Q: How can a small helical binder cover a greasy stretch of helices while accommodating the charged and polar side chains around it? The target is an HPt domain-containing protein from Aeromonas.

Target sequence: MYMKEDVILFLTELKIKTDEFDSIINNGIKKNAGNPDTEIQSLIASLDDVKNAIFNANAIISSILIKYSENDLSAIVGIDDEINNLTRFEEVIHKMKGPLVAIFNN

Starting minibinder: MKAIKFIRLLAIILQVNAVVLSIPHFKKGKSAKDMTPEEREELEEIKEENQEIYDKAEDELDELLKE

Co-folded model of the target and the binder:
Amino acid sequence: MYMKEDVILFLTELKIKTDEFDSIINNGIKKNAGNPDTEIQSLIASLDDVKNAIFNANAIISSILIKYSENDLSAIVGIDDEINNLTRFEEVIHKMKGPLVAIFNN
Amino acid sequence: MKAIKFIRLLAIILQVNAVVLSIPHFKKGKSAKDMTPEEREELEEIKEENQEIYDKAEDELDELLKE
């Protein structure tokens, strides 16, 4: 069971980290967009898949934050699975940010 | 070579997270608590399949990071 204040803090910070990660992905797509190499185009397709996953996570984060701001507690009951999955998501983007930046920034 | 494999593994891991997160909110428009027993069983099968994919991808990604 998660405390309301802890969930809000976690999701607010996760939103910032997720937006930063999305920016890194977008930069990688831009740097490679003009390259006709088949492997690079496959890389861009994989980056688009990452971007879609980030979009879905952001939508869920925003939905939960809005429900807390409206005090819609009935919509929040049983949300532990979503918070656990968002925790895993946070752990992955935190771990992979450095390697990803290294790949795209030369 | 390793950069492409790294990005593909990352995409798999994050897509698994997004699929599991999305099922009650996007596919059926209701929370997990409102699901029938049949819907919950289907959800659990999807979670188990995705967990195996996630674990394999995470292990491979961890190996790449050690190099």
């Amino acid at each position: 069971m998660y405390m309301k204040e802890d969930v809000i803090l976690f999701l607010t910070e996760l939103k910032i980290k997720t937006d930063e990660f999305d920016s890194i992905i977008n930069n990688g797509i831009k740097k490679n967009a003009g390259n006709p190499d088949t492997e690079i185009q496959s890389l861009i397709a994989s980056l688009d898949d990452v971007k879609n996953a980030i979009f879905n996570a952001n939508a869920i984060i925003s939905s939960i934050l809005i429900k807390y701001s409206e005090n819609d507690l009935s919509a929040i009951v049983g949300i532990d699975d979503e918070i656990n999955n968002l925790t895993r998501f946070e752990e992955v983007i935190h771990k992979m940010k450095g390697p990803l930046v290294a790949i795209f920034n030369n | 070579m390793k950069a492409i494999k790294f990005i593909r593994l990352l995409a798999i891991i994050l897509q698994v997270n997004a699929v599991v997160l999305s099922i009650p909110h996007f596919k059926k428009g209701k929370s997990a608590k409102d699901m029938t027993p049949e819907e919950r069983e289907e959800l659990e099968e999807i979670k188990e399949e995705n967990q195996e994919i996630y674990d394999k991808a995470e292990d491979e990604l961890d190996e790449l990071l050690k190099e």

A: The binder lays its first helix along the target's nonpolar surface, while its third helix forms salt bridges. All structures and binding effects here are computed, not measured.

Q: The starting design is the current lead. What about Ala3→Leu + Ile4→Tyr? Binder Ala3 rests against target Ile103, and Ile4 against target Glu39 and Leu43.

A: This variant scores below the current lead, with no reliable pose. Larger side chains may crowd this end of the helix.

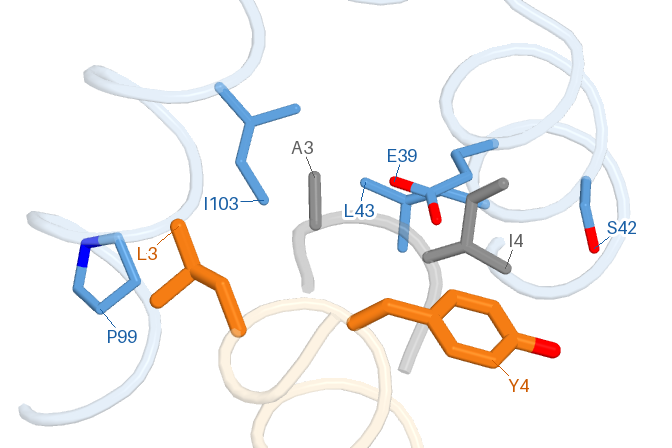
Ala3→Leu + Ile4→Tyr near target Glu39, Leu43 and Ile103, with old side chains gray, new ones orange and target residues blue. Dashes in these pictures mark polar contacts in a single prediction; the text follows the consensus of the predictions, so the two can differ.

Q: And Arg8→Asn + Pro24→Arg, where the old residues graze target Ser46 and Glu82, respectively?

A: Predicted affinity decreases. The binder's placement becomes uncertain, leaving no contacts to explain why.

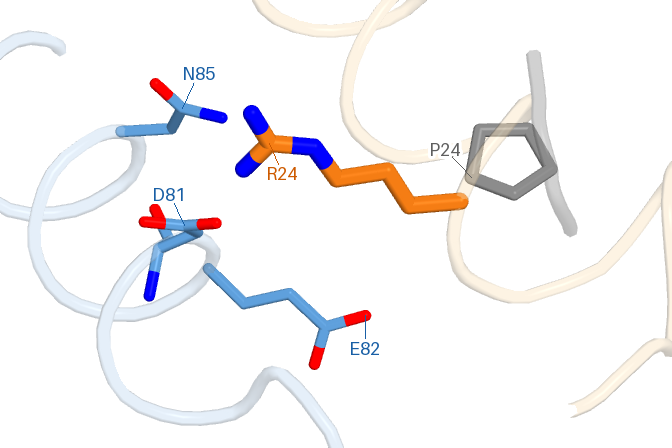
Pro24→Arg beside target Asp81, Glu82 and Asn85.

Q: Binder Phe26 leans on target Ile60. What does Phe26→Tyr do?

A: It scores about level. The tyrosine makes no lasting target contact, so that packing seems dispensable.

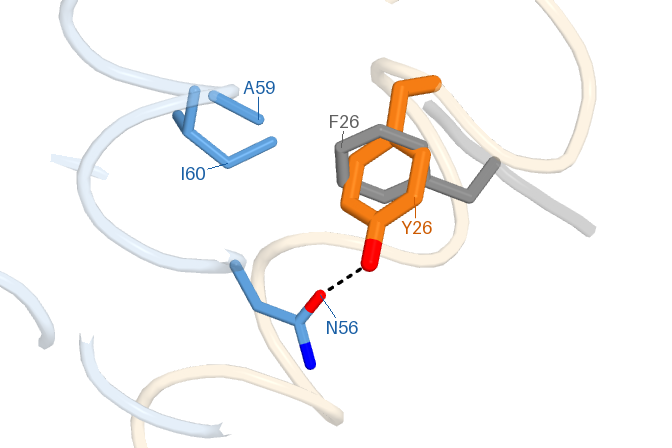
Phe26→Tyr near target Asn56, Ala59 and Ile60.

Q: What of Phe6→Tyr + Leu21→Tyr? Phe6 touches target Met96, Pro99, Leu100 and Ile103; Leu21 touches target Ile60, Glu82, Asn85 and Leu86.

A: Predicted affinity hardly changes. The binder shifts, with Tyr6 keeping only target Pro99 and Tyr21 only target Asn85. New contacts, including a hydrogen bond from binder Arg8 to target Ser42, may offset the lost packing.

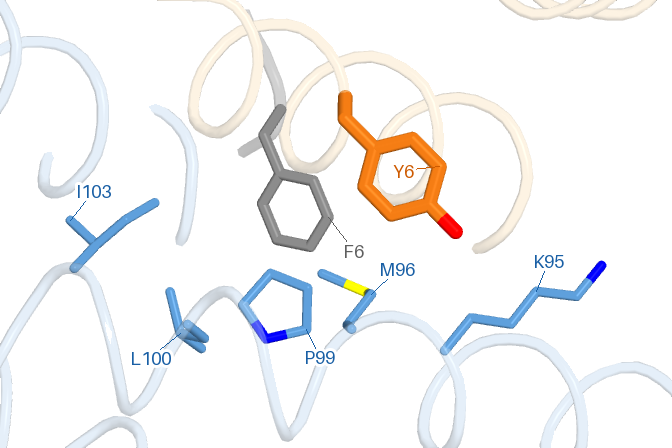
Phe6→Tyr beside target Met96, Pro99, Leu100 and Ile103.

Q: How does Leu61→Phe fare, given that the leucine sits against target Met96?

A: It is predicted to bind worse, and no dependable pose emerges. A rigid ring probably fits this space less well than leucine.

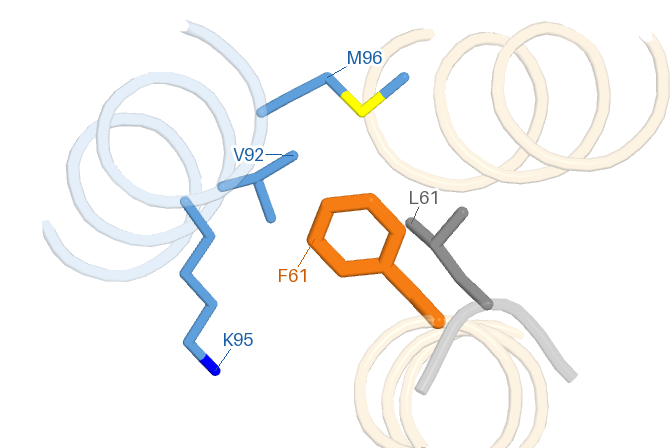
Leu61→Phe near target Val92, Lys95 and Met96.

Q: Consider His25→Asn + Phe26→Leu. His25 brushes target Lys67 and Glu82, while Phe26 meets target Ile60.

A: The variant scores much like the current lead. Neither replacement holds a target contact, again suggesting that this corner contributes little in this pose.

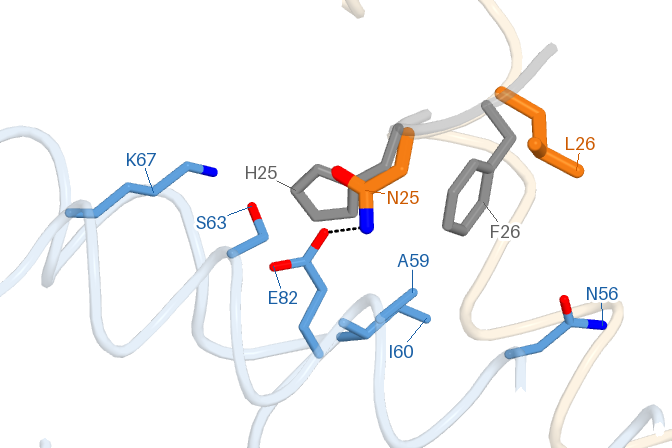
His25→Asn + Phe26→Leu near target Ile60, Lys67 and Glu82.

Q: What about Asn17→Lys + Asp62→Arg? Asn17 lies against target Phe89, and Asp62 forms a salt bridge with target Lys95.

A: Predicted affinity falls, and the pose is unresolved. Either new positive charge could be responsible, since the target presents Arg88 and Lys95 nearby.

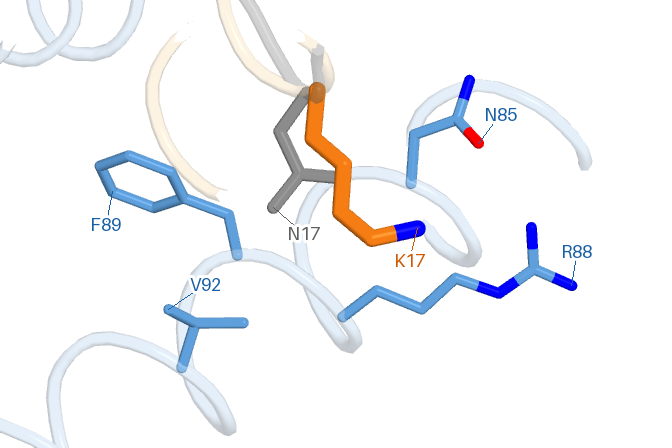
Asn17→Lys near target Asn85, Arg88 and Phe89.

Q: And Ile4→Leu, at the position touching target Glu39 and Leu43?

A: It is predicted to bind about equally well. Leucine keeps target Leu43 and trades Glu39 for Ser42, plausibly supplying equivalent nonpolar bulk.

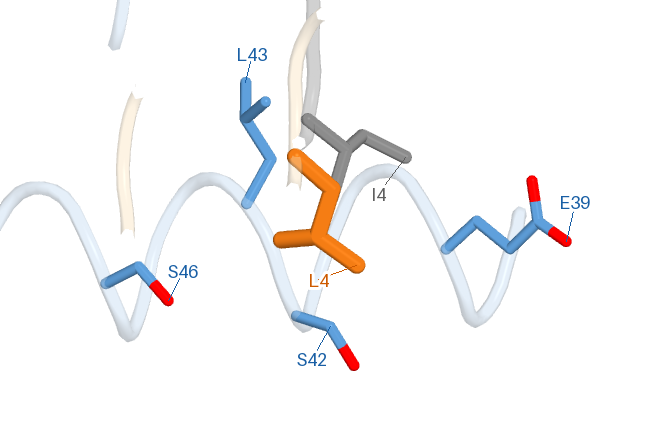
Ile4→Leu beside target Glu39, Ser42 and Leu43.

Q: In Tyr54→Glu + Asp62→Tyr, the old tyrosine skims target Arg88 and Val92, and the aspartate pairs with target Lys95. What happens?

A: Predicted affinity holds steady. Binder Glu54 and Asp55 form salt bridges with target Arg88, while Tyr62 lies on target Lys95 and Met96. These gains may simply balance the lost charge pair.

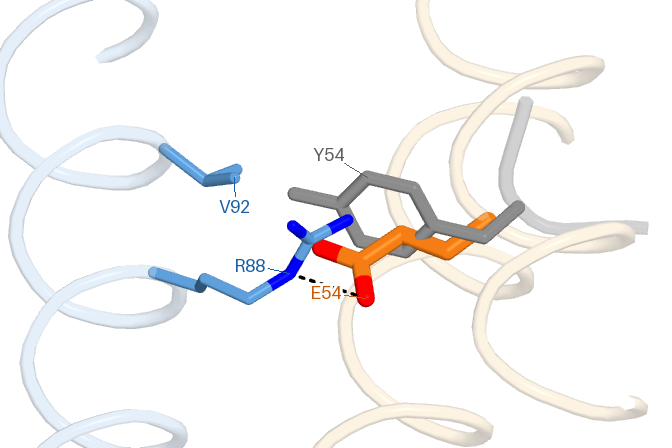
Tyr54→Glu near target Arg88 and Val92.

Q: What about Lys33→Leu + Asp62→Trp? Lys33, in the second helix, just reaches target Val77; Asp62 has its bridge to target Lys95.

A: This scores on a par with the current lead. Leu33 has no stable target contact, while Trp62 covers target Lys95 and Met96, perhaps replacing charge attraction with packing.

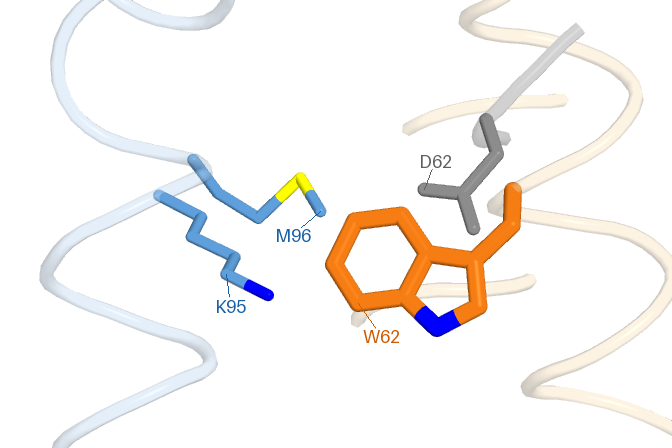
Asp62→Trp beside target Lys95 and Met96.

Q: Binder Lys47 pairs with target Asp81. Does Lys47→Arg matter?

A: Predicted affinity is essentially unchanged. Arginine bridges both Asp81 and Glu82 of the target, but exposed salt bridges often add little because water competes for the charges.

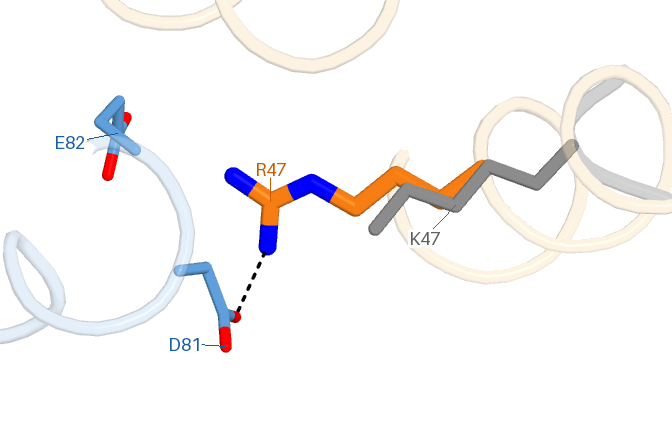
Lys47→Arg near target Asp81 and Glu82.

Q: And Ile4→Leu + Arg8→Ser? Ile4 contacts target Glu39 and Leu43, and Arg8 lightly touches target Ser46.

A: The pair scores below the current lead and lacks a trustworthy pose. Ile4→Leu alone is neutral, implicating Arg8→Ser or the combination. Both variants that remove Arg8 lose ground, though its faint contact does not explain why.

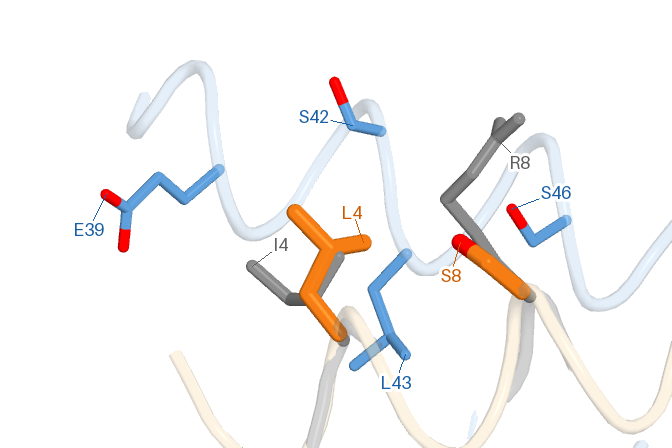
Ile4→Leu + Arg8→Ser near target Glu39, Ser42, Leu43 and Ser46.

Q: What does Asp62→Gln do, at the salt bridge with target Lys95?

A: It scores about the same. Glutamine keeps no regular target contact, so the bridge appears optional, consistent with the tyrosine and tryptophan variants.

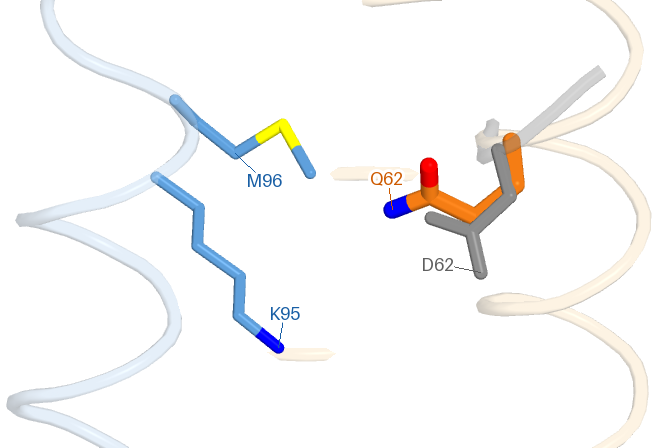
Asp62→Gln beside target Lys95 and Met96.

Q: How about Pro24→Gln + Lys28→Arg? Pro24 grazes target Glu82, and Lys28 has no persistent target contact.

A: This is predicted to bind better and becomes the current lead. Gln24 hydrogen-bonds to target Asn85. Arg28 forms a salt bridge with target Glu82 and hydrogen-bonds to the backbone of target Ala75 and Val77, despite the like charge of target Lys67 nearby. The pose shifts, costing binder Phe6 much of its packing. The new polar contacts probably help, and removing proline may steady the helix, but the credit is shared.

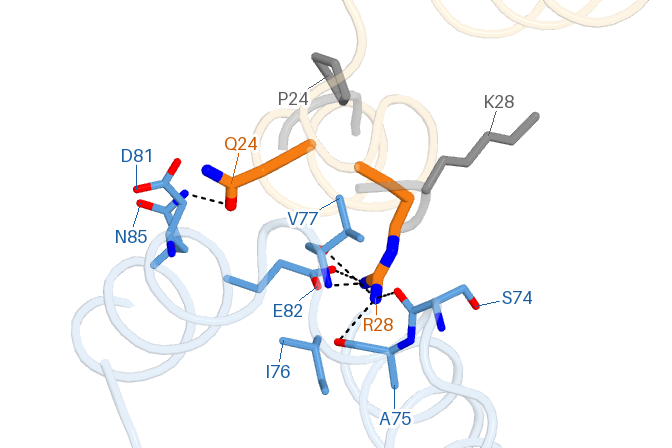
Pro24→Gln + Lys28→Arg near target Ala75, Val77, Glu82 and Asn85, with the old binder overlaid on the new pose.

Q: From there, what about Val16→Ala + Arg28→Gln? Val16 has no steady partner on the target, while Arg28 holds target Ala75, Val77 and Glu82.

A: Predicted affinity increases greatly, making this the current lead. Ala16 also stays off the target, and Gln28 merely rests on target Gly78. The binder moves again, settling its Ile7 against target Ser46, Leu47 and Phe104. The substituted residues' contacts do not explain the gain; alanine's greater helix propensity might.

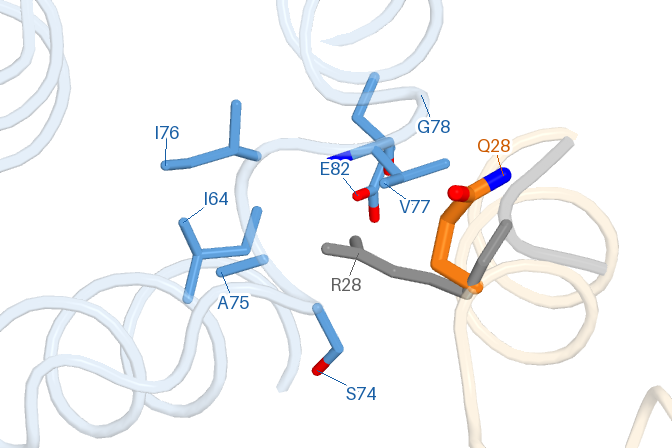
Arg28→Gln near target Val77, Gly78 and Glu82.

Q: And Leu21→Tyr + Leu65→Tyr? Leu21 now sits on target Asn85 and Leu86, while Leu65 brushes target Lys95, Met96 and Pro99.

A: It scores far below the current lead, with no credible pose. Tyr21 is tolerated in the earlier pairing, so the cause could be Tyr65, the combination, or less room in the current pose.

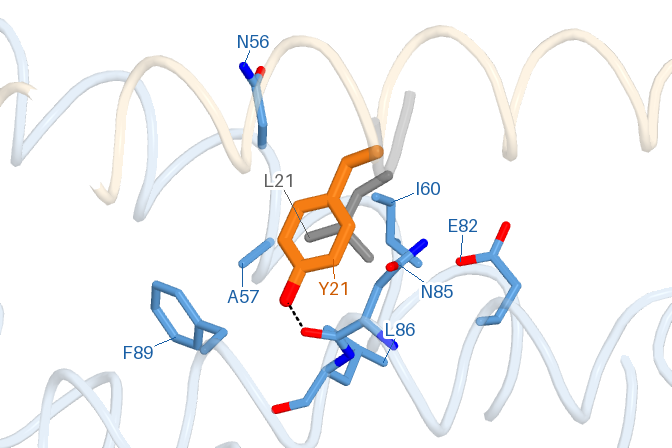
Leu21→Tyr near target Ile60, Asn85 and Leu86.

Q: What about Gln28→Arg, where the glutamine touches target Gly78?

A: Predicted affinity increases, and this becomes the current lead. Arg28 hydrogen-bonds to the backbone of target Ser74, Ala75 and Val77, packs against target Gly78 and Ile79, and regains the Glu82 salt bridge. Its long, positively charged side chain seems to suit backbone carbonyls beside an acid. Since this variant differs from the earlier Arg28 lead only by Val16→Ala, that substitution likely drives the large gain.

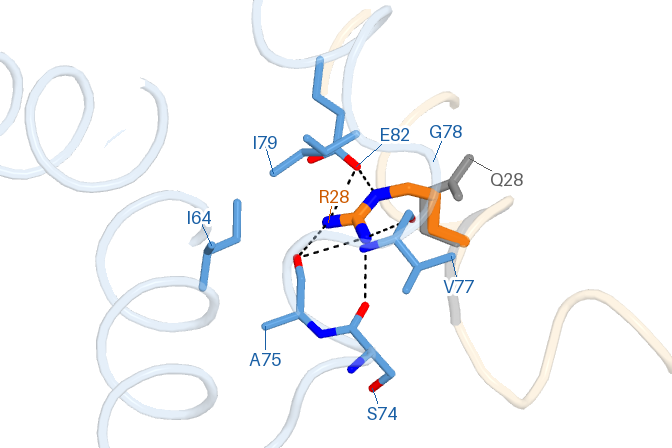
Gln28→Arg near target Ser74, Ala75, Val77 and Glu82.

Q: Which design comes out best?

A: That one, carrying Val16→Ala + Pro24→Gln + Lys28→Arg. It is predicted to bind far better than the start, with a confidently modelled interface.

Final sequence: MKAIKFIRLLAIILQANAVVLSIQHFKRGKSAKDMTPEEREELEEIKEENQEIYDKAEDELDELLKE

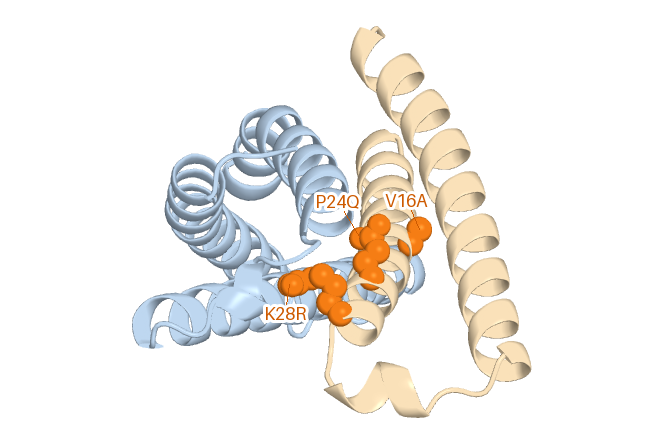
The final complex, with the target pale blue, the binder pale orange and side chains differing from the start as orange spheres.

Q: What does this target want from a binder?

A: The predictions favor a nonpolar helical face with polar anchors. Binder Phe6, Ile7, Leu10, Leu14 and Leu21 cover a strip including target Leu43, Leu47, Ile60, Phe89 and Met96, although most are never varied. Leu61 adds packing on target Met96, and position 4 accepts isoleucine or leucine.

At the polar end, they favor binder Arg28 against target Glu82 and the nearby backbone, supported by Gln24 at target Asp81 and Asn17 at target Asn85. Alanine appears preferable to valine at binder position 16, away from the target. Binder positions 26, 47 and 62 tolerate change in the starting design.

The predictions argue against phenylalanine at binder position 61 and, on evidence from paired substitutions only, against losing Arg8, enlarging both 3 and 4, adding positive charge at both 17 and 62, or placing tyrosine at both 21 and 65.